Scientist: The target is phenyloxazoline synthase MbtB from Corynebacterium: MSEQDDRTVGTVGTTGDAGGAVPAGAGTPGAGPAELDAVMDRLTAKVAGLMNIGVSEIDPEEELMDQGLDSVRLVEVVSFLREQGYRADFADLAEDSSLSAWRELLEDLGEDLGD

The starting antibody Fv, numbered sequentially along each chain, is: VH: EVQLVQSGAEVKKPGASVKVSCKASGYESPDFRFHWVRQAPGQGLEWIGGITPLFDDAFYRRKFQGRVTMTADTSTSTVYMELSSLRSEDTAVYYCARPRSIFSYDISYWGQGTLVTVSS VL: DVQVTQSPSSLSASVGDRVTITCRSSQSSKRRRGFRRLSWYLHKPGKAPQLLIYEVDILTSGVPDRFSGSGSGTDFTLTISSLQPEDFATYYCQQRRGGPYTFGQGTKVEIK

In silico complex, binder last:
Amino acid sequence: MSEQDDRTVGTVGTTGDAGGAVPAGAGTPGAGPAELDAVMDRLTAKVAGLMNIGVSEIDPEEELMDQGLDSVRLVEVVSFLREQGYRADFADLAEDSSLSAWRELLEDLGEDLGD
Amino acid sequence: EVQLVQSGAEVKKPGASVKVSCKASGYESPDFRFHWVRQAPGQGLEWIGGITPLFDDAFYRRKFQGRVTMTADTSTSTVYMELSSLRSEDTAVYYCARPRSIFSYDISYWGQGTLVTVSS
Amino acid sequence: DVQVTQSPSSLSASVGDRVTITCRSSQSSKRRRGFRRLSWYLHKPGKAPQLLIYEVDILTSGVPDRFSGSGSGTDFTLTISSLQPEDFATYYCQQRRGGPYTFGQGTKVEIK
């Protein structure tokens, strides 16, 4: 079920329109800064795991592909972000693969979903 | 060489639906975002939406939400666009397309186009 | 739902003329490299669009060097330094901002 359905406050018809039960995996993008911070913490942990290093070893201002993230792993990053409700694409991540740039990306994508 | 081959022209009545197919061959991957773009007579190019087959999810321009569905069949390297509740202003040539690279924002490889005519 | 506006909507020119087409986005990108999400296309009736330039100023392979692109922020330009007979067509800019991809309304270049 698409989480882009933002038609009314209090939901027209059944919220689970989802028309039936949909796993919470679609997420609720567009939440405030605290929720974005939590997503970024999970994303950072995900990336550290893919790179087989600790989160403290990542420089958030440098491109992750210069720090050892294999570009093949971007599939797993895109999948993770889509599970969080952010429809990022490979071009989005590769344009600037730093965590700081990815935070800006998620802010931008969250604004679109809030519309 | 990369080729996108679309299904043939369609004539529909108002209120009907149309489903256009686009088969990719050559260098292809389910990772590519496929776009659907249309051009009505006398009008410019209009982006409708896109789908990345690997994730089987789509993103639509707000104008088309509720009337368009994009799907993919990775086993046949084919993407589909279905437009419902057709109106005469939906008469257009519909293109599928994809970028040069999964990492780029361009729309480089285009199908030949499918004319959809909506008339009573 | 960023608007992308081309200017002019049409123009008449002769072979050999220098042609300049502009594209303006209603908002600048907040991302450091986001302005580079702009491409230019040529479109002739009965044919699919053809990518001319991507990332503002990078010429697509096989496109003649009389075509060039420039710009940043919200303002972008396609230039044809010496118009040729095959260049009479409609030109589109296209930008991605947020999720959607947006085409300008087009600029028709006609023979004078």
């Amino acid at each position: 079920m698409s989480e882009q359905d933002d038609r009314t406050v209090g939901t027209v018809g059944t919220t689970g329109d989802a028309g039936g039960a949909v796993p919470a995996g679609a997420g609720t993008p567009g939440a405030g800064p605290a929720e974005l911070d939590a997503v970024m913490d999970r994303l950072t942990a995900k990336v550290a795991g893919l790179m087989n290093i600790g989160v403290s070893e990542i420089d958030p201002e440098e491109e992750l592909m210069d720090q050892g993230l294999d570009s093949v792993r971007l599939v797993e990053v895109v999948s993770f972000l889509r599970e969080q409700g952010y429809r990022a694409d490979f071009a989005d991540l590769a344009e600037d693969s730093s965590l700081s740039a990815w935070r800006e990306l998620l802010e931008d994508l969250g604004e679109d979903l809030g519309d | 060489e990369v080729q996108l081959v679309q299904s043939g022209a369609e004539v529909k009545k108002p209120g009907a639906s149309v489903k256009v197919s686009c088969k990719a061959s050559g260098y292809e991957s389910p990772d590519f975002r496929f776009h659907w773009v249309r051009q009505a007579p006398g009008q410019g190019l209009e982006w409708i939406g896109g789908i990345t087959p690997l994730f089987d999810d789509a993103f639509y321009r707000r104008k088309f939400q509720g009337r368009v569905t994009m799907t993919a069949d990775t086993s046949t390297s084919t993407v589909y666009m279905e437009l419902s509740s057709l109106r005469s202003e939906d008469t257009a040539v519909y293109y599928c397309a994809r970028p040069r690279s999964i990492f780029s924002y361009d729309i480089s490889y285009w199908g030949q186009g499918t004319l959809v005519t909506v008339s009573s | 739902d960023v608007q992308v506006t081309q200017s002019p909507s049409s123009l008449s020119a002769s072979v050999g003329d220098r042609v300049t087409i502009t594209c303006r986005s209603s908002q600048s990108s907040k991302r450091r490299r986001g302005f580079r999400r702009l491409s230019w296309y040529l479109h002739k009736p009965g044919k699919a669009p053809q990518l001319l330039i991507y990332e503002v100023d990078i010429l697509t392979s096989g496109v003649p060097d009389r075509f060039s692109g420039s710009g940043s922020g919200t303002d972008f330009t396609l230039t044809i330094s010496s118009l040729q007979p095959e260049d009479f067509a409609t030109y589109y800019c296209q930008q991605r901002r947020g999720g959607p991809y947006t085409f300008g309304q087009g600029t028709k270049v006609e023979i004078k």

How does it sit?

Colleague: Every structure and outcome here is computed, with no binding measured. Heavy-chain Phe55, Ile102 and Phe103 cover a hydrophobic patch around target Phe90, while heavy-chain Asp57 pairs with target Arg82. Light-chain arginines meet the target's acidic Glu63, Asp92, Glu95 and Asp96.

Scientist: What does the first step, heavy-chain Thr52→Glu with light-chain Arg96→Lys, do?

Colleague: It ranks lower than the start. Thr52, in CDR-H2, grazes target Arg82 and Asp89; Arg96, in CDR-L3, salt-bridges target Asp92. The variant has no reliable pose to separate their effects.

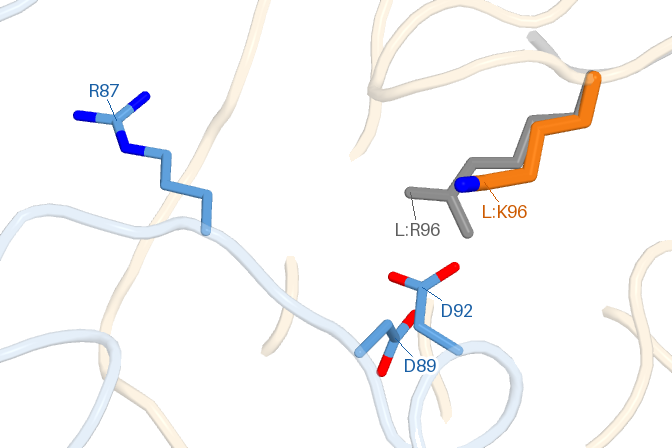
Light-chain Arg96→Lys overlaid on the earlier pose (old side chain gray, new orange), with target Arg87, Asp89 and Asp92 in blue. Only one of the repeated predictions is pictured each time, with dashes for its possible hydrogen bonds; a bond that most other predictions lack is treated as absent in the text.

Scientist: And heavy-chain Leu54→Tyr and Ala58→Tyr with light-chain Arg31→Lys?

Colleague: A large predicted loss. Originally, Leu54 brushes target Val75, Ala58's backbone hydrogen-bonds to target Arg87, and CDR-L1's Arg31 pairs with target Glu95. Two tyrosines might crowd CDR-H2, but the new placement is uncertain.

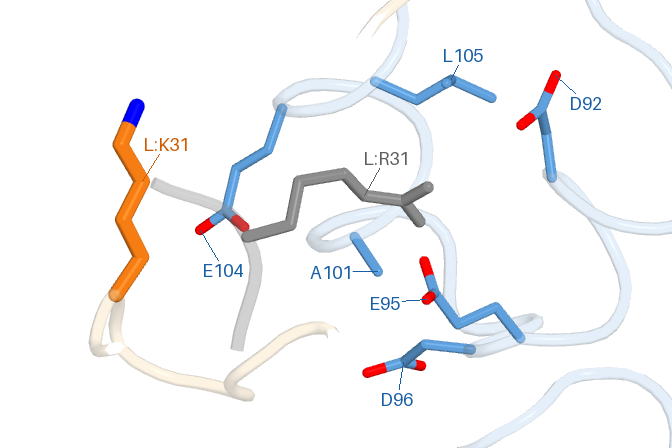
Light-chain Arg31→Lys overlaid on the earlier pose, with target Glu95 and Leu105.

Scientist: Heavy-chain Phe55→Leu alone?

Colleague: It is a poorer predicted binder. The CDR-H2 ring rests against target Val78, Ser79, Arg82 and Phe90. Leucine may cover that patch less fully, though no dependable pose confirms this.

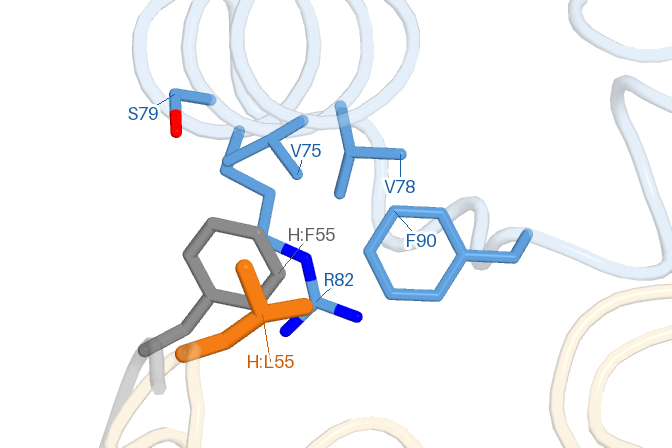
Heavy-chain Phe55→Leu with target Val78, Arg82 and Phe90.

Scientist: What about light-chain Gly99→Asn?

Colleague: It ranks about the same. A CDR-L3 backbone hydrogen bond to target Asp112 gives way to glancing contact, and heavy-chain Arg62 loses target Asp115. Neither interaction seems essential.

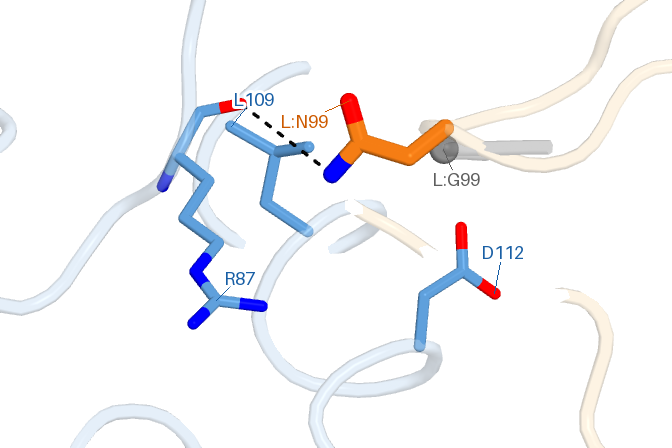
Light-chain Gly99→Asn with target Arg87 and Asp112.

Scientist: Heavy-chain Asp31→Ile and Phe55→Tyr, plus light-chain Arg96→Asn?

Colleague: That ranks far lower. The original heavy-chain residues both touch target Phe90, and Arg96 pairs with target Asp92. Burying tyrosine's hydroxyl could be costly, but with an unresolved pose, no single mutation can be blamed.

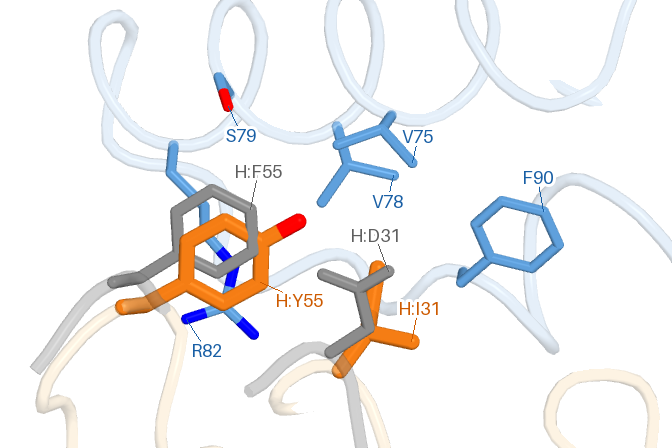
Heavy-chain Phe55→Tyr and Asp31→Ile with target Val78 and Phe90.

Scientist: How does light-chain Arg33→Asn fare?

Colleague: The prediction hardly moves. This CDR-L1 arginine salt-bridges target Glu63 and hydrogen-bonds to target Glu95's backbone. Short, neutral asparagine only skims Glu95, so those bonds appear dispensable here.

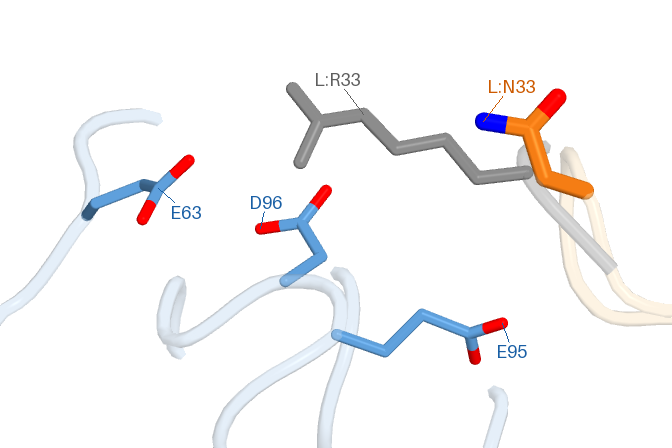
Light-chain Arg33→Asn with target Glu63 and Glu95.

Scientist: Heavy-chain Asp31→Val with light-chain Arg31→His?

Colleague: Predicted binding stays similar. Valine, in CDR-H1, retains contact with target Phe90. Histidine stays against target Leu105, trading the salt bridge to target Glu95 for a backbone hydrogen bond to target Asp108. These changes may cancel.

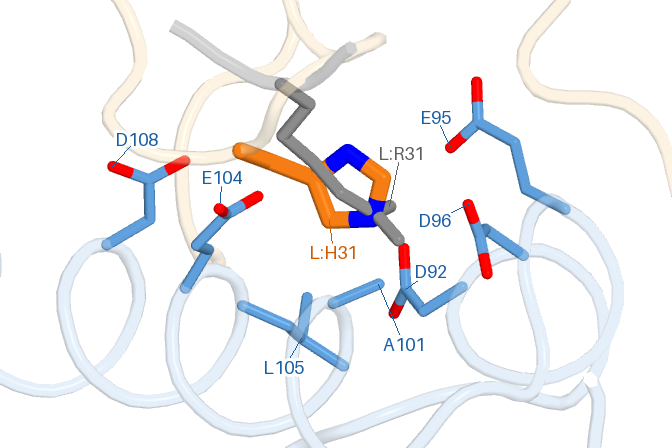
Light-chain Arg31→His with target Glu95, Leu105 and Asp108.

Scientist: And light-chain Arg96→Lys by itself?

Colleague: It ranks about level. Lysine keeps the positive charge and the bridge to target Asp92, which points toward heavy-chain Glu52 as the first step's problem.

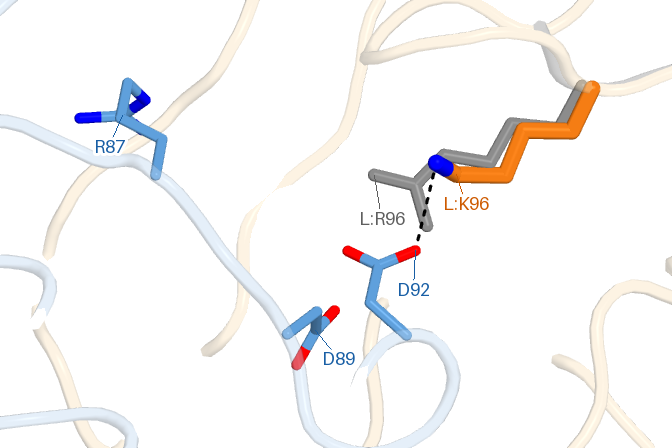
Light-chain Arg96→Lys with target Asp89 and Asp92.

Scientist: Heavy-chain Thr52→Asp with light-chain Arg33→Asn and Gly98→Leu?

Colleague: No clear predicted change, so the start remains the best design so far. Aspartate gains a salt bridge to target Arg82, and leucine turns faint CDR-L3 contact into packing against target Asp108 and Leu109. Losing Arg33's bonds may offset both.

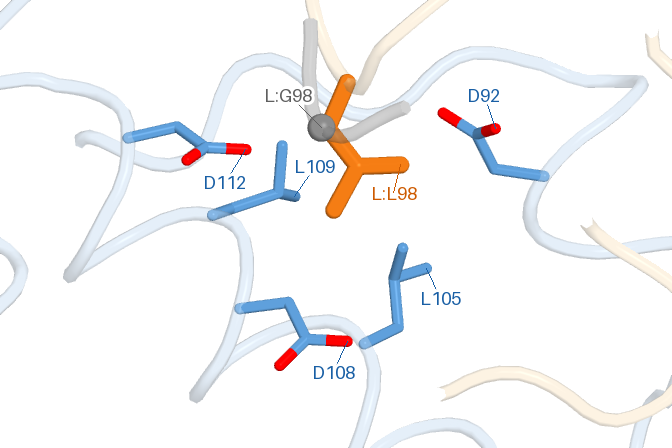
Light-chain Gly98→Leu with target Asp108 and Leu109.

Scientist: Heavy-chain Ala58→Pro with light-chain Pro100→Tyr?

Colleague: A predicted gain, and both mutations carry forward. Pro58 keeps the backbone hydrogen bond to target Arg87. In CDR-L3, Pro100 only grazes target Asp112, and tyrosine finds no lasting partner. The pose shifts, and proline may stiffen CDR-H2, but the contacts don't explain the gain.

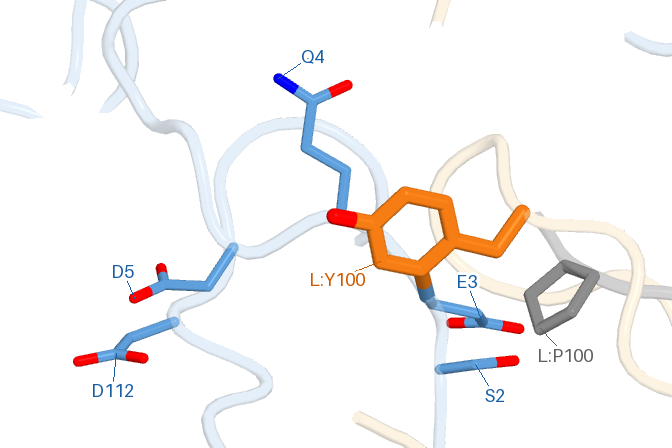
Light-chain Pro100→Tyr with target Glu3, Gln4 and Asp112.

Scientist: Heavy-chain Phe103→Tyr with light-chain Arg97→Ile and Gly98→Ala?

Colleague: It roughly ties the best design so far and is set aside. Either CDR-H3 ring lies against target Phe90 and Ala94. Both light-chain positions lose their bonds to target Asp108, but CDR-L1 picks that residue up and alanine meets target Leu113, perhaps compensating.

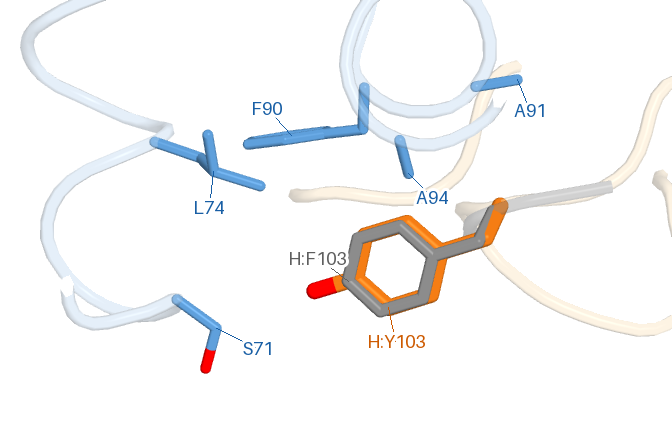
Heavy-chain Phe103→Tyr with target Phe90 and Ala94.

Scientist: What about light-chain Gly34→Lys?

Colleague: It is expected to enhance affinity and is kept. Glycine, in CDR-L1, brushes target Glu95, whereas lysine holds no stable contact. Elsewhere, light-chain Arg96 gains a hydrogen bond to target Arg87's backbone. The benefit may be indirect, through loop shape or added positive charge facing an acidic target.

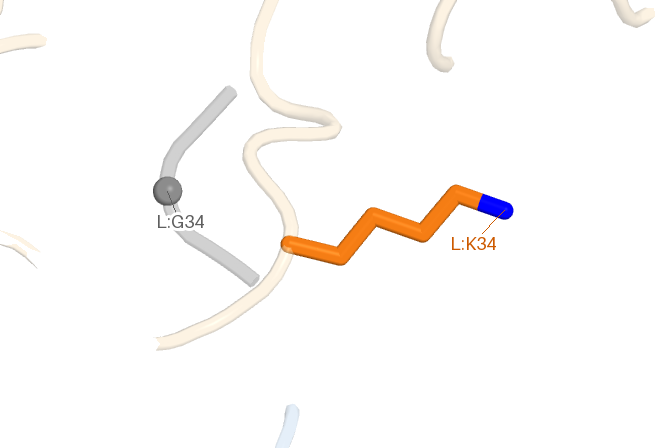
Light-chain Gly34→Lys, with the old binder overlaid on the new pose and no target residue close enough to draw.

Scientist: Heavy-chain Asp57→Tyr with light-chain Arg33→Ala?

Colleague: This is a much poorer predicted binder, with no trustworthy pose. Beforehand, CDR-H2's Asp57 bridges target Arg82 and Arg87, and Arg33 now bridges target Asp96 and Glu104. Removing matched charges at both sites plausibly explains the loss.

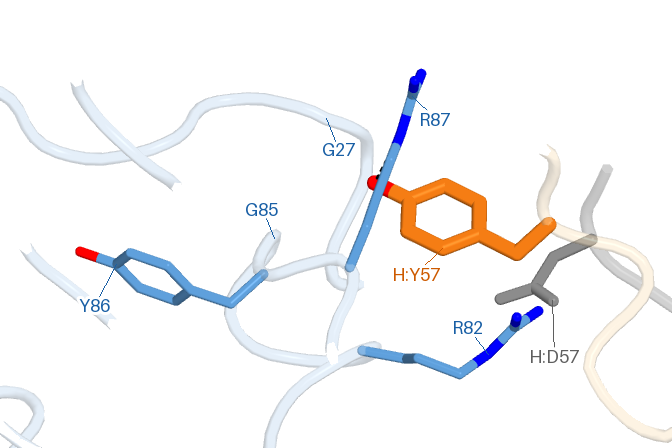
Heavy-chain Asp57→Tyr with target Arg82 and Arg87.

Scientist: And heavy-chain Thr52→Glu alone?

Colleague: It is expected to reduce affinity sharply, and cannot be placed reliably. Threonine lightly touches target Arg82 and Asp89. Since aspartate is tolerated in an earlier combination, glutamate's extra length seems a likelier cause than charge alone.

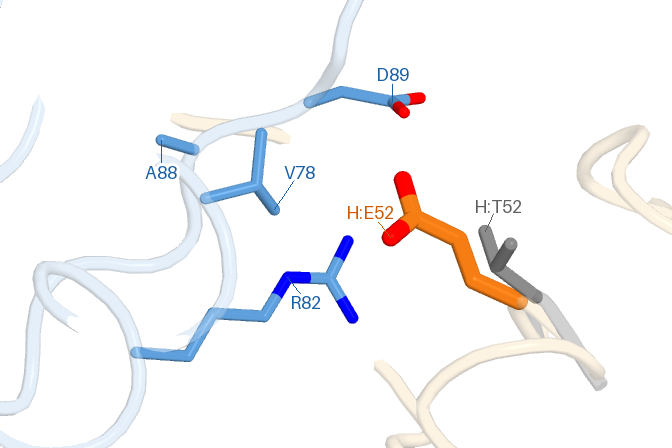
Heavy-chain Thr52→Glu overlaid on the earlier pose, with target Arg82 and Asp89.

Scientist: Light-chain Arg33→Gly with Arg96→Lys?

Colleague: The pair ranks lower. Lysine keeps target Asp92 and adds target Asp89, but loses the bond to target Arg87. Glycine gives up the bridges to target Asp96 and Glu104, which may matter more than Arg33's bonds in the starting pose.

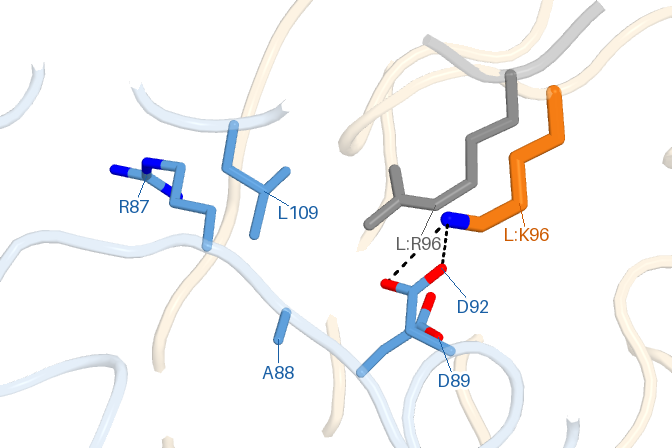
Light-chain Arg96→Lys with target Arg87, Asp89 and Asp92.

Scientist: Heavy-chain Pro58→Asp with light-chain Arg32→Asn?

Colleague: A predicted loss. Aspartate preserves the backbone bond to target Arg87, while asparagine drops a faint CDR-L1 contact with target Glu104. The pose shifts, and heavy-chain Arg62 loses target Asp112. A looser CDR-H2 could contribute, though neither mutation is isolated.

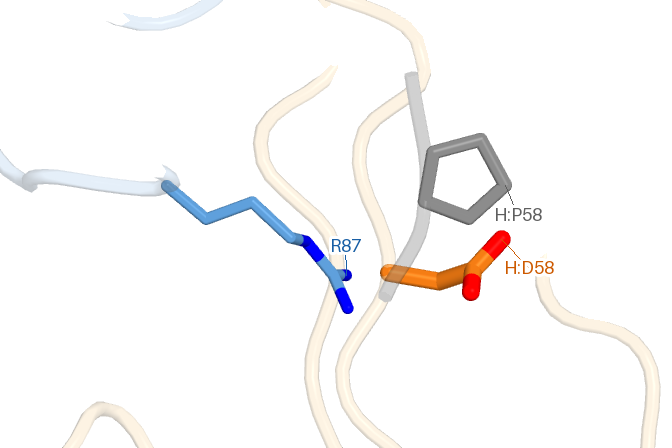
Heavy-chain Pro58→Asp with target Arg87.

Scientist: Light-chain Arg32→Ser, Arg96→Gly and Tyr100→Phe?

Colleague: That is a better predicted binder, and all three are kept. None of the new residues holds the target steadily, so their predecessors' contacts with target Glu104, Arg87, Asp92 and Leu113 go. As the pose shifts, heavy-chain Phe103 gains target Ser71 and Leu74, and light-chain Arg31 bridges target Glu61. This reseating may explain the gain.

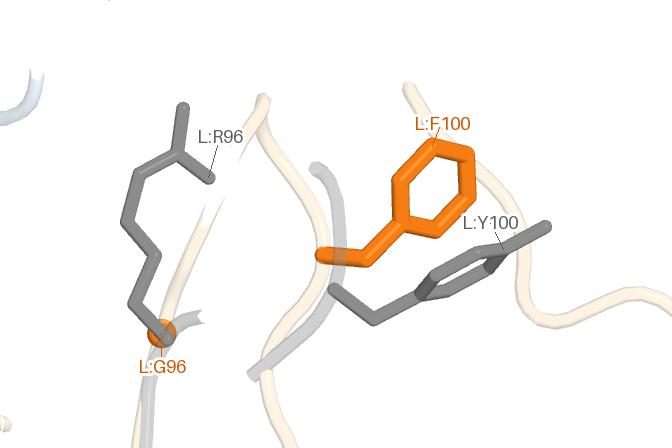
Light-chain Arg96→Gly and Tyr100→Phe, with the old binder overlaid on the new pose and no target residue close enough to draw.

Scientist: Which design is best overall?

Colleague: That one, combining heavy-chain Pro58 with light-chain Ser32, Lys34, Gly96 and Phe100. It ranks far higher than the start, with moderate confidence in its predicted interface. Its sequence is: VH: EVQLVQSGAEVKKPGASVKVSCKASGYESPDFRFHWVRQAPGQGLEWIGGITPLFDDPFYRRKFQGRVTMTADTSTSTVYMELSSLRSEDTAVYYCARPRSIFSYDISYWGQGTLVTVSS VL: DVQVTQSPSSLSASVGDRVTITCRSSQSSKRSRKFRRLSWYLHKPGKAPQLLIYEVDILTSGVPDRFSGSGSGTDFTLTISSLQPEDFATYYCQQGRGGFYTFGQGTKVEIK

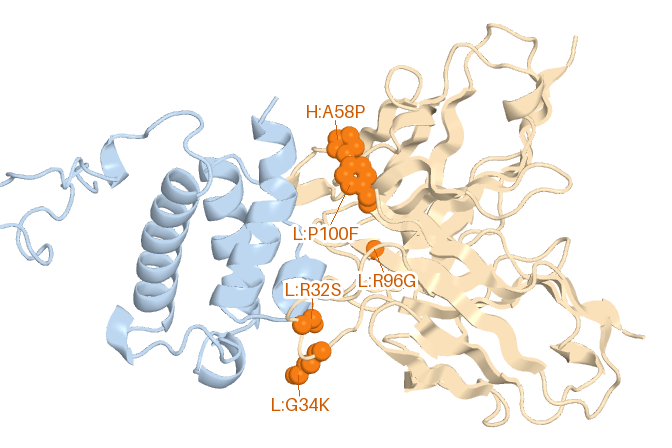
The final complex, with the target pale blue, the binder pale orange and side chains differing from the start as orange spheres.

Scientist: So what does this target want from a binder?

Colleague: The predictions favor a hydrophobic center flanked by complementary charges. Heavy-chain Phe55, Ile102 and an aromatic residue at 103 surround target Phe90, while heavy-chain Tyr105 hydrogen-bonds to target Asp92. Heavy-chain Asp57 supplies negative charge for target Arg82 and Arg87, with Pro58 beside it, and heavy-chain Arg33 pairs with target Asp89.

Positive side chains at light-chain 31, 34, 37 and 97 meet target Glu61, Glu63, Glu95 and Asp108, respectively. Light-chain 32 and 96 can be small, at least alongside Phe100, so not every salt bridge needs preserving.

The predictions disfavor heavy-chain Glu52 and Leu55. Combined mutations also caution against tyrosines at heavy-chain 54, 55, 57 and 58, and against stripping light-chain Arg33 to alanine or glycine.